# Fitting a nanobody to a helical face of a plant 14-3-3 protein

A surface that mixes hydrophobic and charged residues poses a chemical problem: a binder must cover the nonpolar groups without leaving the charges stripped of water and unpaired. The site studied here, on a 14-3-3 domain-containing protein from flowering plants (Mesangiospermae), was mostly helical and set leucines, valines and a tryptophan among arginines and aspartates.

Target sequence: MASSKERENFVYLAKLAEQAERYDEMVEAMKNVAKLDLELTVEERNLLSVGYKNVVGSRRASWRILSSIEQKEEAKGNEVHAKQIKEYRHKVESELSTICSDIMTVIDEHLIPSATAGESTVFYYKMRLLSLSCRVQVW

Starting nanobody (VHH): QLQLVESGGGLVQAGGSLRLSCTASGSAEDLGWFRQGPGKEREFVAVIDTKYGLTYYVDSVKGRFTISRDNAKNTLYLQMNSLKSEDTAVYYCAAQLTEGGKLYNYWGKGTRVTVSS

This is the structural model for those sequences.
């Protein structure tokens, strides 16, 4: 059926994106697999998790860097630069919030409803909780 | 617009207990507690998701604080046991809710908790 071919195409794209270190595209591909509403294999769950950890990780790293620079400029009294950095930091916070909310939505609407094994359900609860814990950092 | 009203703050001796409440005017996706100590930035304390009841705590309060929810009363609780002087802070109820595809943050006015030695 078309969904089986579509699934294979998305999984292959996610693997290519991983090798190319294009993690935003990796996550998008695996979200498309999840939206097919079929129980993910262990491999597919791991691909989703790896992609997600990378996209969140890069934004958290950016956030820490911008926060550090902002603190230094505030200490120097450089109001104009501090404001520019704050605005840029807020953009990164918005990206983090969106990424975490998108994954939590996919988990709630597609992954948990499609899970039949207890191991799959535990995996998704853990993934959801990790996403929530990251989002609260920028709440 | 979602409104959050905290209550239950006060003065308590170290080692004591206190229970905070937060009444919400409507539903939210995630509910939590944050706190701001003297001269400190606001920090995360605990969160509960409303769909599955999953909870997450900052390490410094694990085993001492319990977040819970009464769905019928639309009320969030924070049970604080074995209180320490470093728990002294203004405690804020917080909520996140998606409206029109956008995630919104809502905050209460805060309730003061003072832990005396």
């Amino acid at each position: 059926m078309a969904s089986s071919k579509e699934r294979e195409n998305f999984v292959y794209l996610a693997k290519l994106a991983e090798q190319a270190e294009r993690y935003d595209e990796m996550v998008e591909a695996m979200k498309n697999v999840a939206k097919l509403d079929l129980e993910l294999t262990v491999e597919e769950r791991n691909l989703l998790s790896v992609g997600y950890k990378n996209v969140v990780g890069s934004r958290r790293a950016s956030w820490r860097i911008l926060s550090s620079i902002e603190q230094k400029e505030e200490a120097k009294g450089n109001e104009v630069h501090a404001k520019q950095i704050k605005e840029y930091r807020h953009k990164v916070e918005s990206e983090l919030s969106t990424i975490c909310s998108d994954i939590m939505t996919v988990i709630d609407e597609h992954l948990i409803p499609s899970a039949t094994a207890g191991e799959s359900t535990v995996f998704y609860y853990k993934m959801r909780l990790l996403s929530l814990s990251c989002r609260v950092q920028v709440w | 617009q979602l409104q959050l009203v905290e209550s239950g703050g006060g003065l308590v001796q170290a080692g004591g207990s206190l229970r905070l409440s937060c009444t919400a005017s409507g539903s939210a996706e995630d509910l939590g507690w944050f706190r701001q100590g003297p001269g400190k930035e606001r920090e995360f304390v605990a969160v509960i998701d409303t769909k599955y009841g999953l909870t997450y705590y900052v390490d410094s309060v694990k085993g001492r604080f319990t977040i819970s929810r009464d769905n019928a009363k639309n009320t969030l609780y924070l049970q604080m046991n074995s209180l320490k002087s470093e728990d002294t802070a203004v405690y804020y109820c917080a909520a996140q809710l998606t409206e029109g595809g956008k995630l919104y943050n809502y905050w209460g006015k805060g309730t003061r908790v003072t832990v005396s030695s």

All structures and binding effects described here were computed, and none was measured. Residues are numbered sequentially along each chain, without an antibody numbering scheme. Each round tested a mutation on the template, the best design so far, and only favored mutations were carried forward.

## Round 1: T98R

The binder's Thr98, which had no steady contact with the target, became arginine. The calculation disfavored the mutation. No reliable pose emerged, so the contacts offered no explanation.

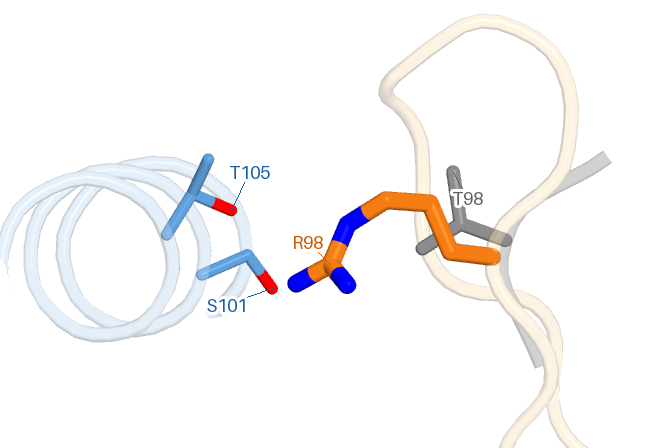
T98R laid onto the template's pose, with the old side chain gray, the new one orange, and target Ser101 and Thr105 blue. These views use one predicted model apiece and draw its polar contacts as dashes; the text counts only contacts that most of the models share.

## Round 2: L54D

Aspartate replaced binder Leu54, which rested against target Tyr125. This was strongly disfavored, and the binder could not be placed with confidence. A carboxylate was probably a poor substitute for hydrocarbon beside the aromatic ring.

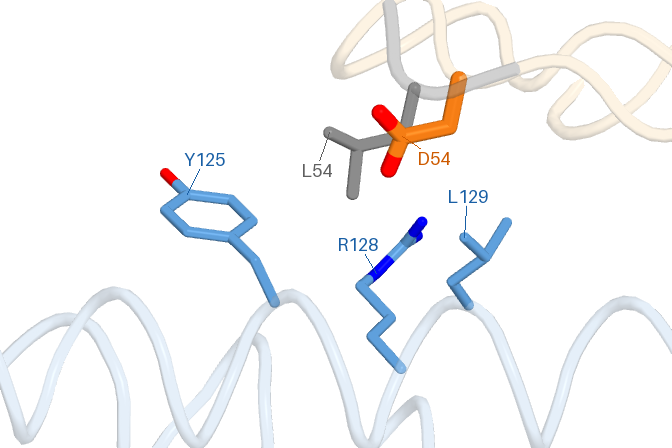
L54D with target Tyr125, Arg128 and Leu129.

## Round 3: Y56I

Binder Tyr56, lying against target Leu129 and Ser133, was changed to isoleucine. The calculation was indifferent. Ile56 kept both contacts and added target Leu132, suggesting that an aliphatic group could stand in for the ring.

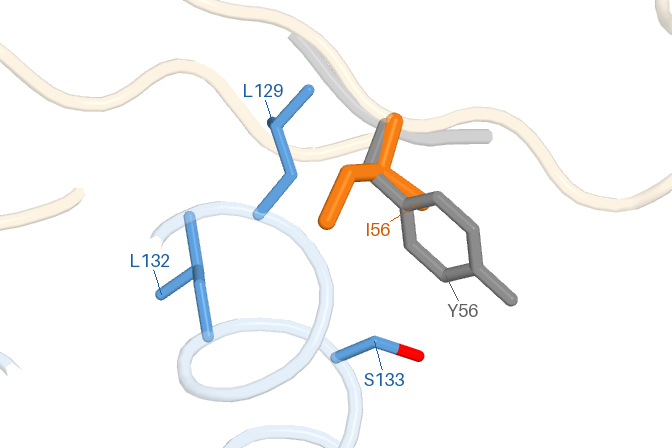
Y56I with target Leu129, Leu132 and Ser133.

## Round 4: T55F

Binder Thr55, which only grazed target Leu129, became phenylalanine. The mutation was neither favored nor disfavored. The ring also made only marginal contact with Leu129, so its extra surface apparently went unused.

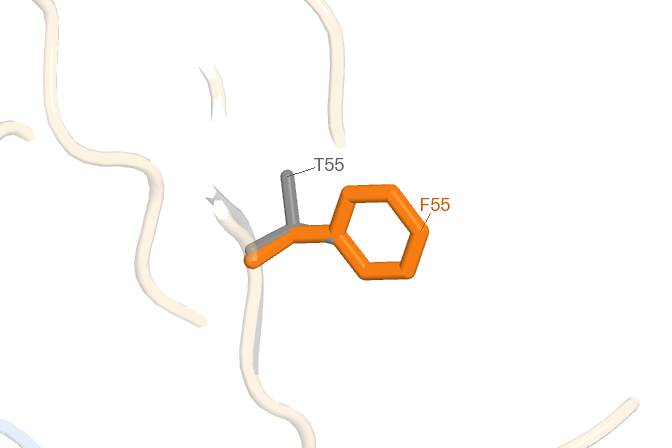
T55F, with no target residue close enough to draw.

## Round 5: Q96D

Binder Gln96, which hydrogen-bonded to target Arg135 and lay against both it and Trp139, became aspartate. The calculation strongly disfavored this and gave no dependable pose. Despite the nearby positive charge, aspartate may have been too short to keep the bond and too polar for the indole.

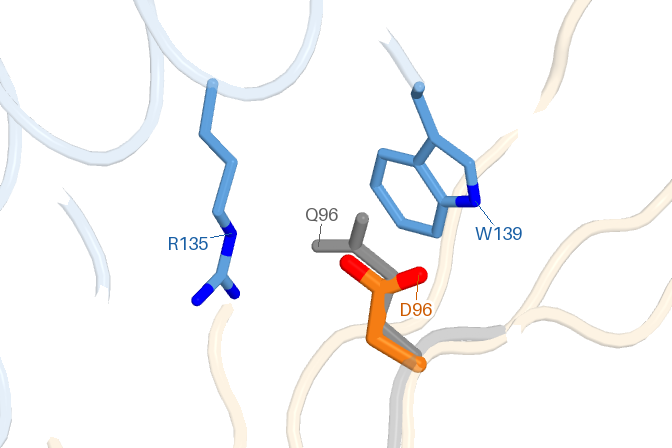
Q96D laid onto the template's pose, with target Arg135 and Trp139.

## Round 6: Y52V

Valine replaced binder Tyr52, which hydrogen-bonded to target Asp108 and also touched Ile112, Tyr125 and Arg128. The variant was disfavored, and its placement was uncertain. A small branched side chain presumably could not span these residues, and it had no hydroxyl to offer.

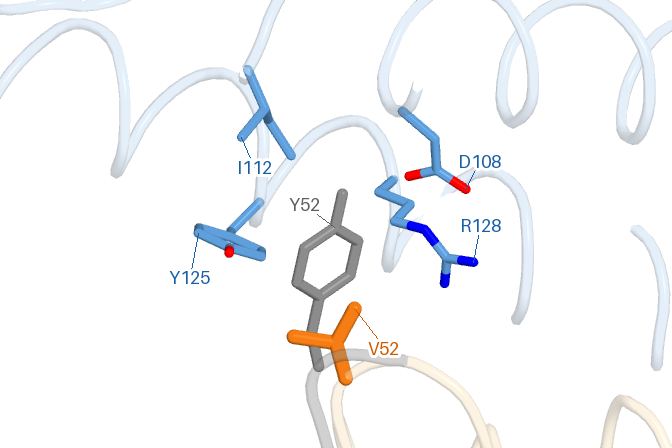
Y52V with target Asp108, Ile112, Tyr125 and Arg128.

## Round 7: N105R

Binder Asn105, which touched and hydrogen-bonded to target Trp139, became arginine. Favored by the calculation, this variant became the template.

Arg105 kept the packing without the hydrogen bond. Among other shifts, binder Glu29 gained a salt bridge to target Arg135 and binder Asp30 reached Trp139, while binder Gln96 lost its hydrogen bond to Arg135. The benefit may have come from this rearrangement or from arginine's ability to lie along an indole.

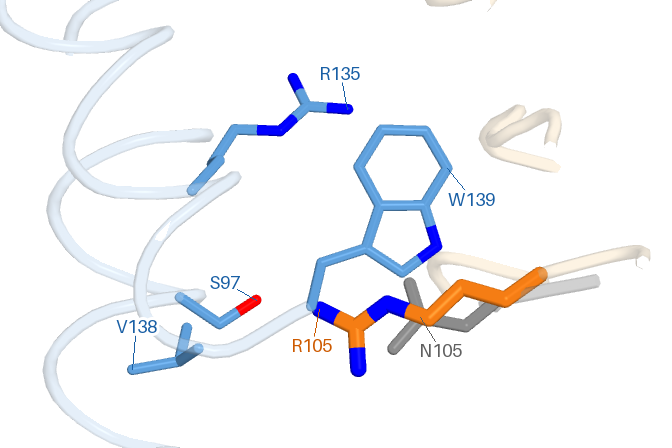
N105R with target Ser97, Arg135, Val138 and Trp139.

## Round 8: T55V

Binder Thr55, still just brushing target Leu129, was exchanged for the similarly shaped valine. The calculation showed no preference. Val55 stayed equally peripheral, consistent with a position that contributed little.

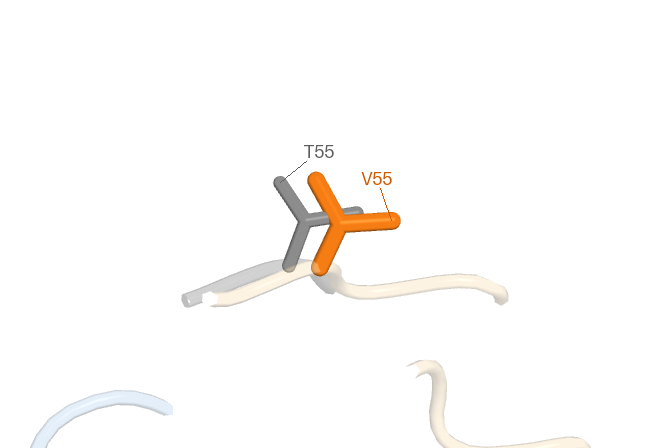
T55V, with no target residue near enough to show.

## Round 9: Q96W

Tryptophan replaced binder Gln96, which now touched only target Trp139. The calculation disfavored it. Trp96 met target Arg135 and Val136 instead, and binder Asp30 and Ala94 lost contact with Trp139. Although binder Arg105 gained a hydrogen bond to that residue's backbone, the bulky ring seemed to disturb the packing around it.

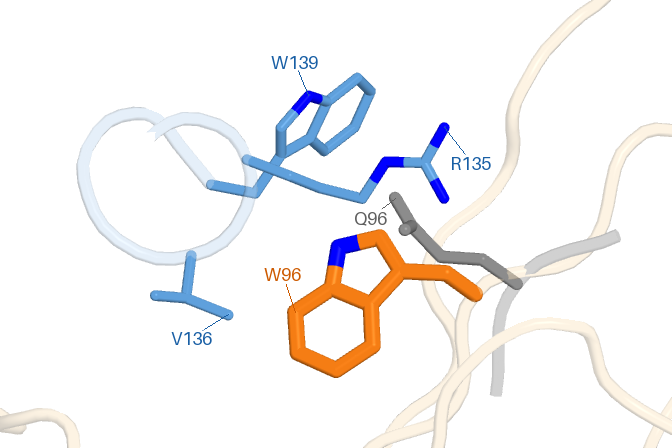
Q96W with target Arg135, Val136 and Trp139.

## Round 10: Q96F

The same Gln96, beside target Trp139, became phenylalanine. This mutation was strongly disfavored and yielded no trustworthy pose. A rigid ring probably fitted poorly where flexible glutamine had been, though size alone could not explain why tryptophan did less harm.

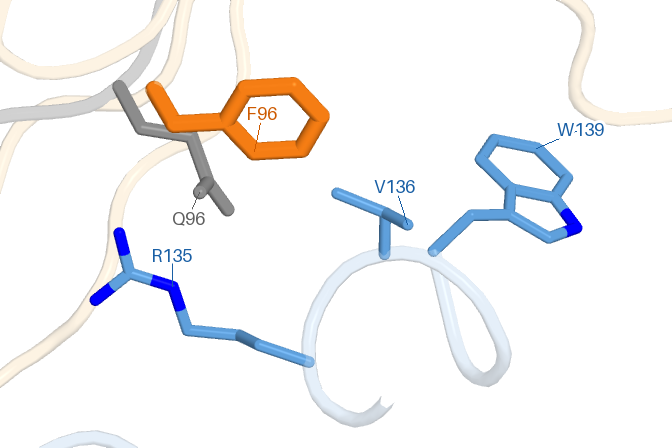
Q96F with target Arg135, Val136 and Trp139.

## Round 11: V47L

Binder Val47, seated against target Leu132 and Val136, was lengthened to leucine. The calculation strongly disfavored the change, and no convincing complex resulted. Since both residues are hydrophobic, the likely cause was shape, with little room for an extra carbon or different branching.

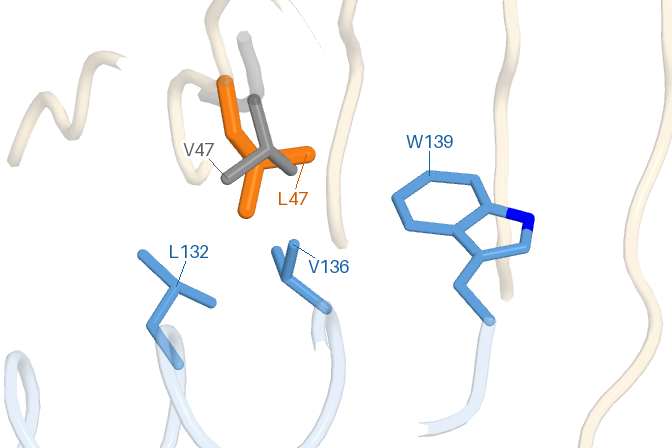
V47L with target Leu132, Val136 and Trp139.

## Round 12: D30L

Binder Asp30, which formed a salt bridge with target Arg135 and touched Trp139, became leucine. The mutation was favored and joined N105R in the template.

Leu30 nestled against target Leu132, Arg135 and Trp139, and binder Tyr56 regained target Leu129. These largely nonpolar surroundings apparently suited hydrocarbon better than a carboxylate, particularly as binder Glu29 could still pair with Arg135.

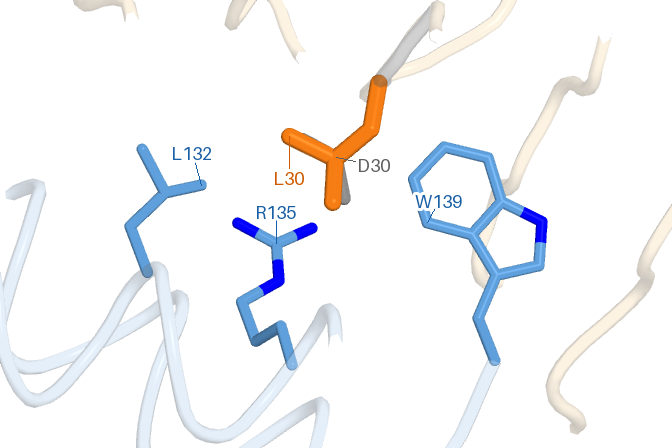
D30L, the old binder laid onto the new pose, with target Leu132, Arg135 and Trp139.

## Round 13: T98Y

The binder's Thr98, which scarcely reached Ser97 and Thr98 of the target, became tyrosine. The calculation favored this mutation, and it entered the template.

Tyr98 lay against target Ser101 and Asp102, while binder Tyr52 lost its packing with target Asp108. The broad ring probably extended the interface across a gap that threonine could not fill. Flexible, charged arginine had brought no such benefit on the earlier template.

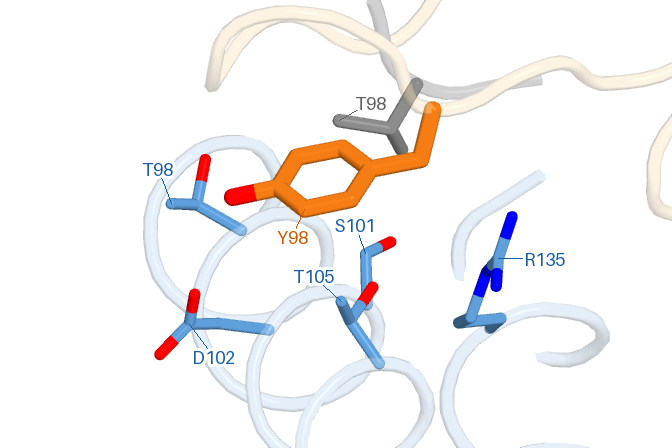
T98Y, the old binder laid onto the new pose, with target Thr98, Ser101, Asp102, Thr105 and Arg135.

## Round 14: D49N

Binder Asp49, salt-bridged to target Arg128, became asparagine, similar in size but neutral. The result was disfavored by the calculation.

The pose shifted, leaving Asn49 against target Met104 and pulling binder Tyr52 off target Ile112 and Tyr125. New polar contacts, including a salt bridge from binder Lys51 to target Glu109, did not compensate. The original ion pair had probably held the binder in register.

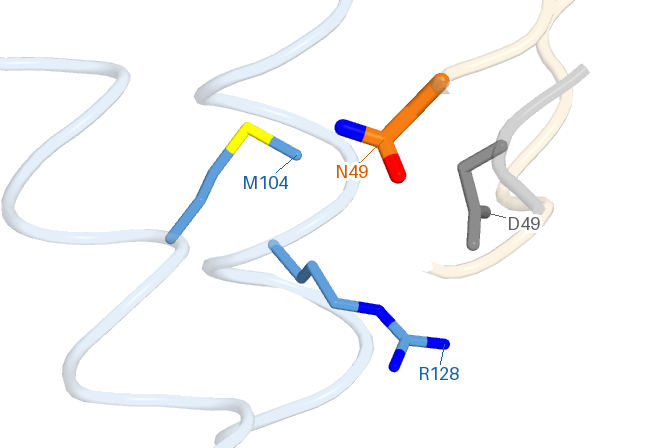
D49N with target Met104 and Arg128.

## Round 15: Y98W

Binder Tyr98, resting on target Ser101 and Asp102, was enlarged to tryptophan. The calculation rated the two about equally, so tyrosine stayed. Trp98 covered target Thr98 and Ser101, suggesting that either ring could occupy this stretch of helix.

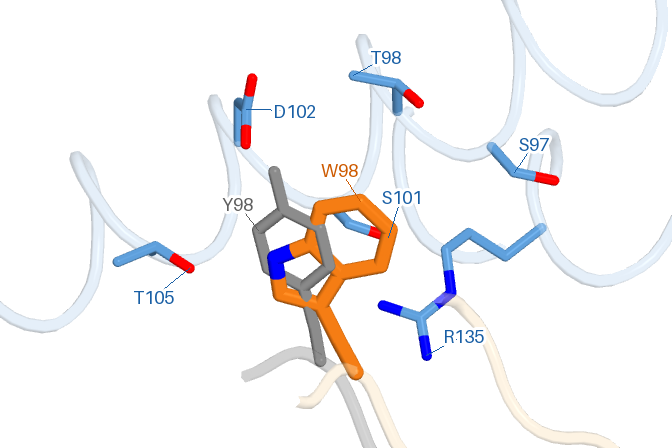
Y98W with target residues including Thr98, Ser101 and Asp102.

## Round 16: L30K

Lysine replaced binder Leu30 amid target Leu132, Arg135 and Trp139. It was strongly disfavored, leaving no credible pose. Lysine probably returned a charge to nonpolar surroundings and, unlike the original aspartate, would have been repelled by Arg135.

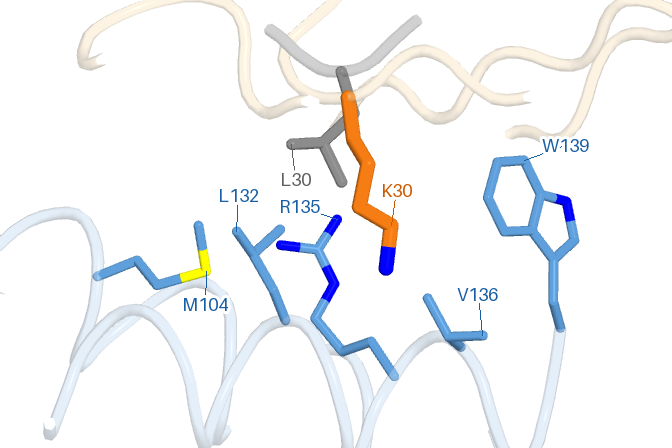
L30K with target residues including Leu132, Arg135 and Trp139.

## Round 17: Y56F

Binder Tyr56, now against target Ser133 and Val136, became phenylalanine. The calculation leaned neither way, and the template was retained. Phe56 kept only Val136, and binder Val47 lost target Leu132. As with isoleucine, the hydroxyl appeared dispensable.

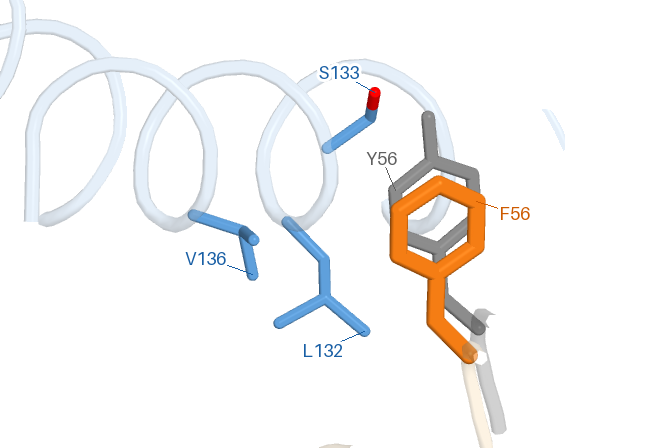
Y56F with target Leu132, Ser133 and Val136.

## The resulting design and its lessons

The best design combined D30L, T98Y and N105R. The calculation strongly favored it over the start and predicted its interface with confidence.

Final sequence: QLQLVESGGGLVQAGGSLRLSCTASGSAELLGWFRQGPGKEREFVAVIDTKYGLTYYVDSVKGRFTISRDNAKNTLYLQMNSLKSEDTAVYYCAAQLYEGGKLYRYWGKGTRVTVSS

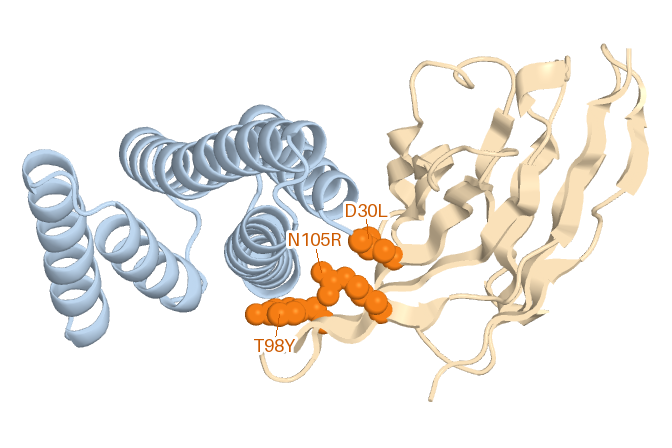
The final complex, with the target pale blue, the binder pale orange and the mutated side chains as orange spheres.

The predictions favored a hydrophobic center, with binder Leu30, Phe34, Phe44, Val47, Ala94 and Trp107 together covering target Leu132, Val136 and Trp139. Beside it, they preferred glutamine at binder position 96, hydrogen-bonded to target Arg135 in the final model, and arginine at 105, which lay on Trp139 and hydrogen-bonded to its backbone and to target Ser97.

In the favored arrangement, each of the two target arginines had an acidic partner on the binder: Asp49 for Arg128 and Glu29 for Arg135, though only Asp49 was tested. The calculation also preferred binder Tyr52 and Leu54 against target Tyr125, and tyrosine or tryptophan at binder position 98. Positions 55 and 56 tolerated the nonpolar replacements tried.

The predictions argued against charge at binder positions 30 and 54, arginine at 98, an acid or aromatic ring at 96, a longer side chain at 47, a small one at 52, and neutralizing Asp49.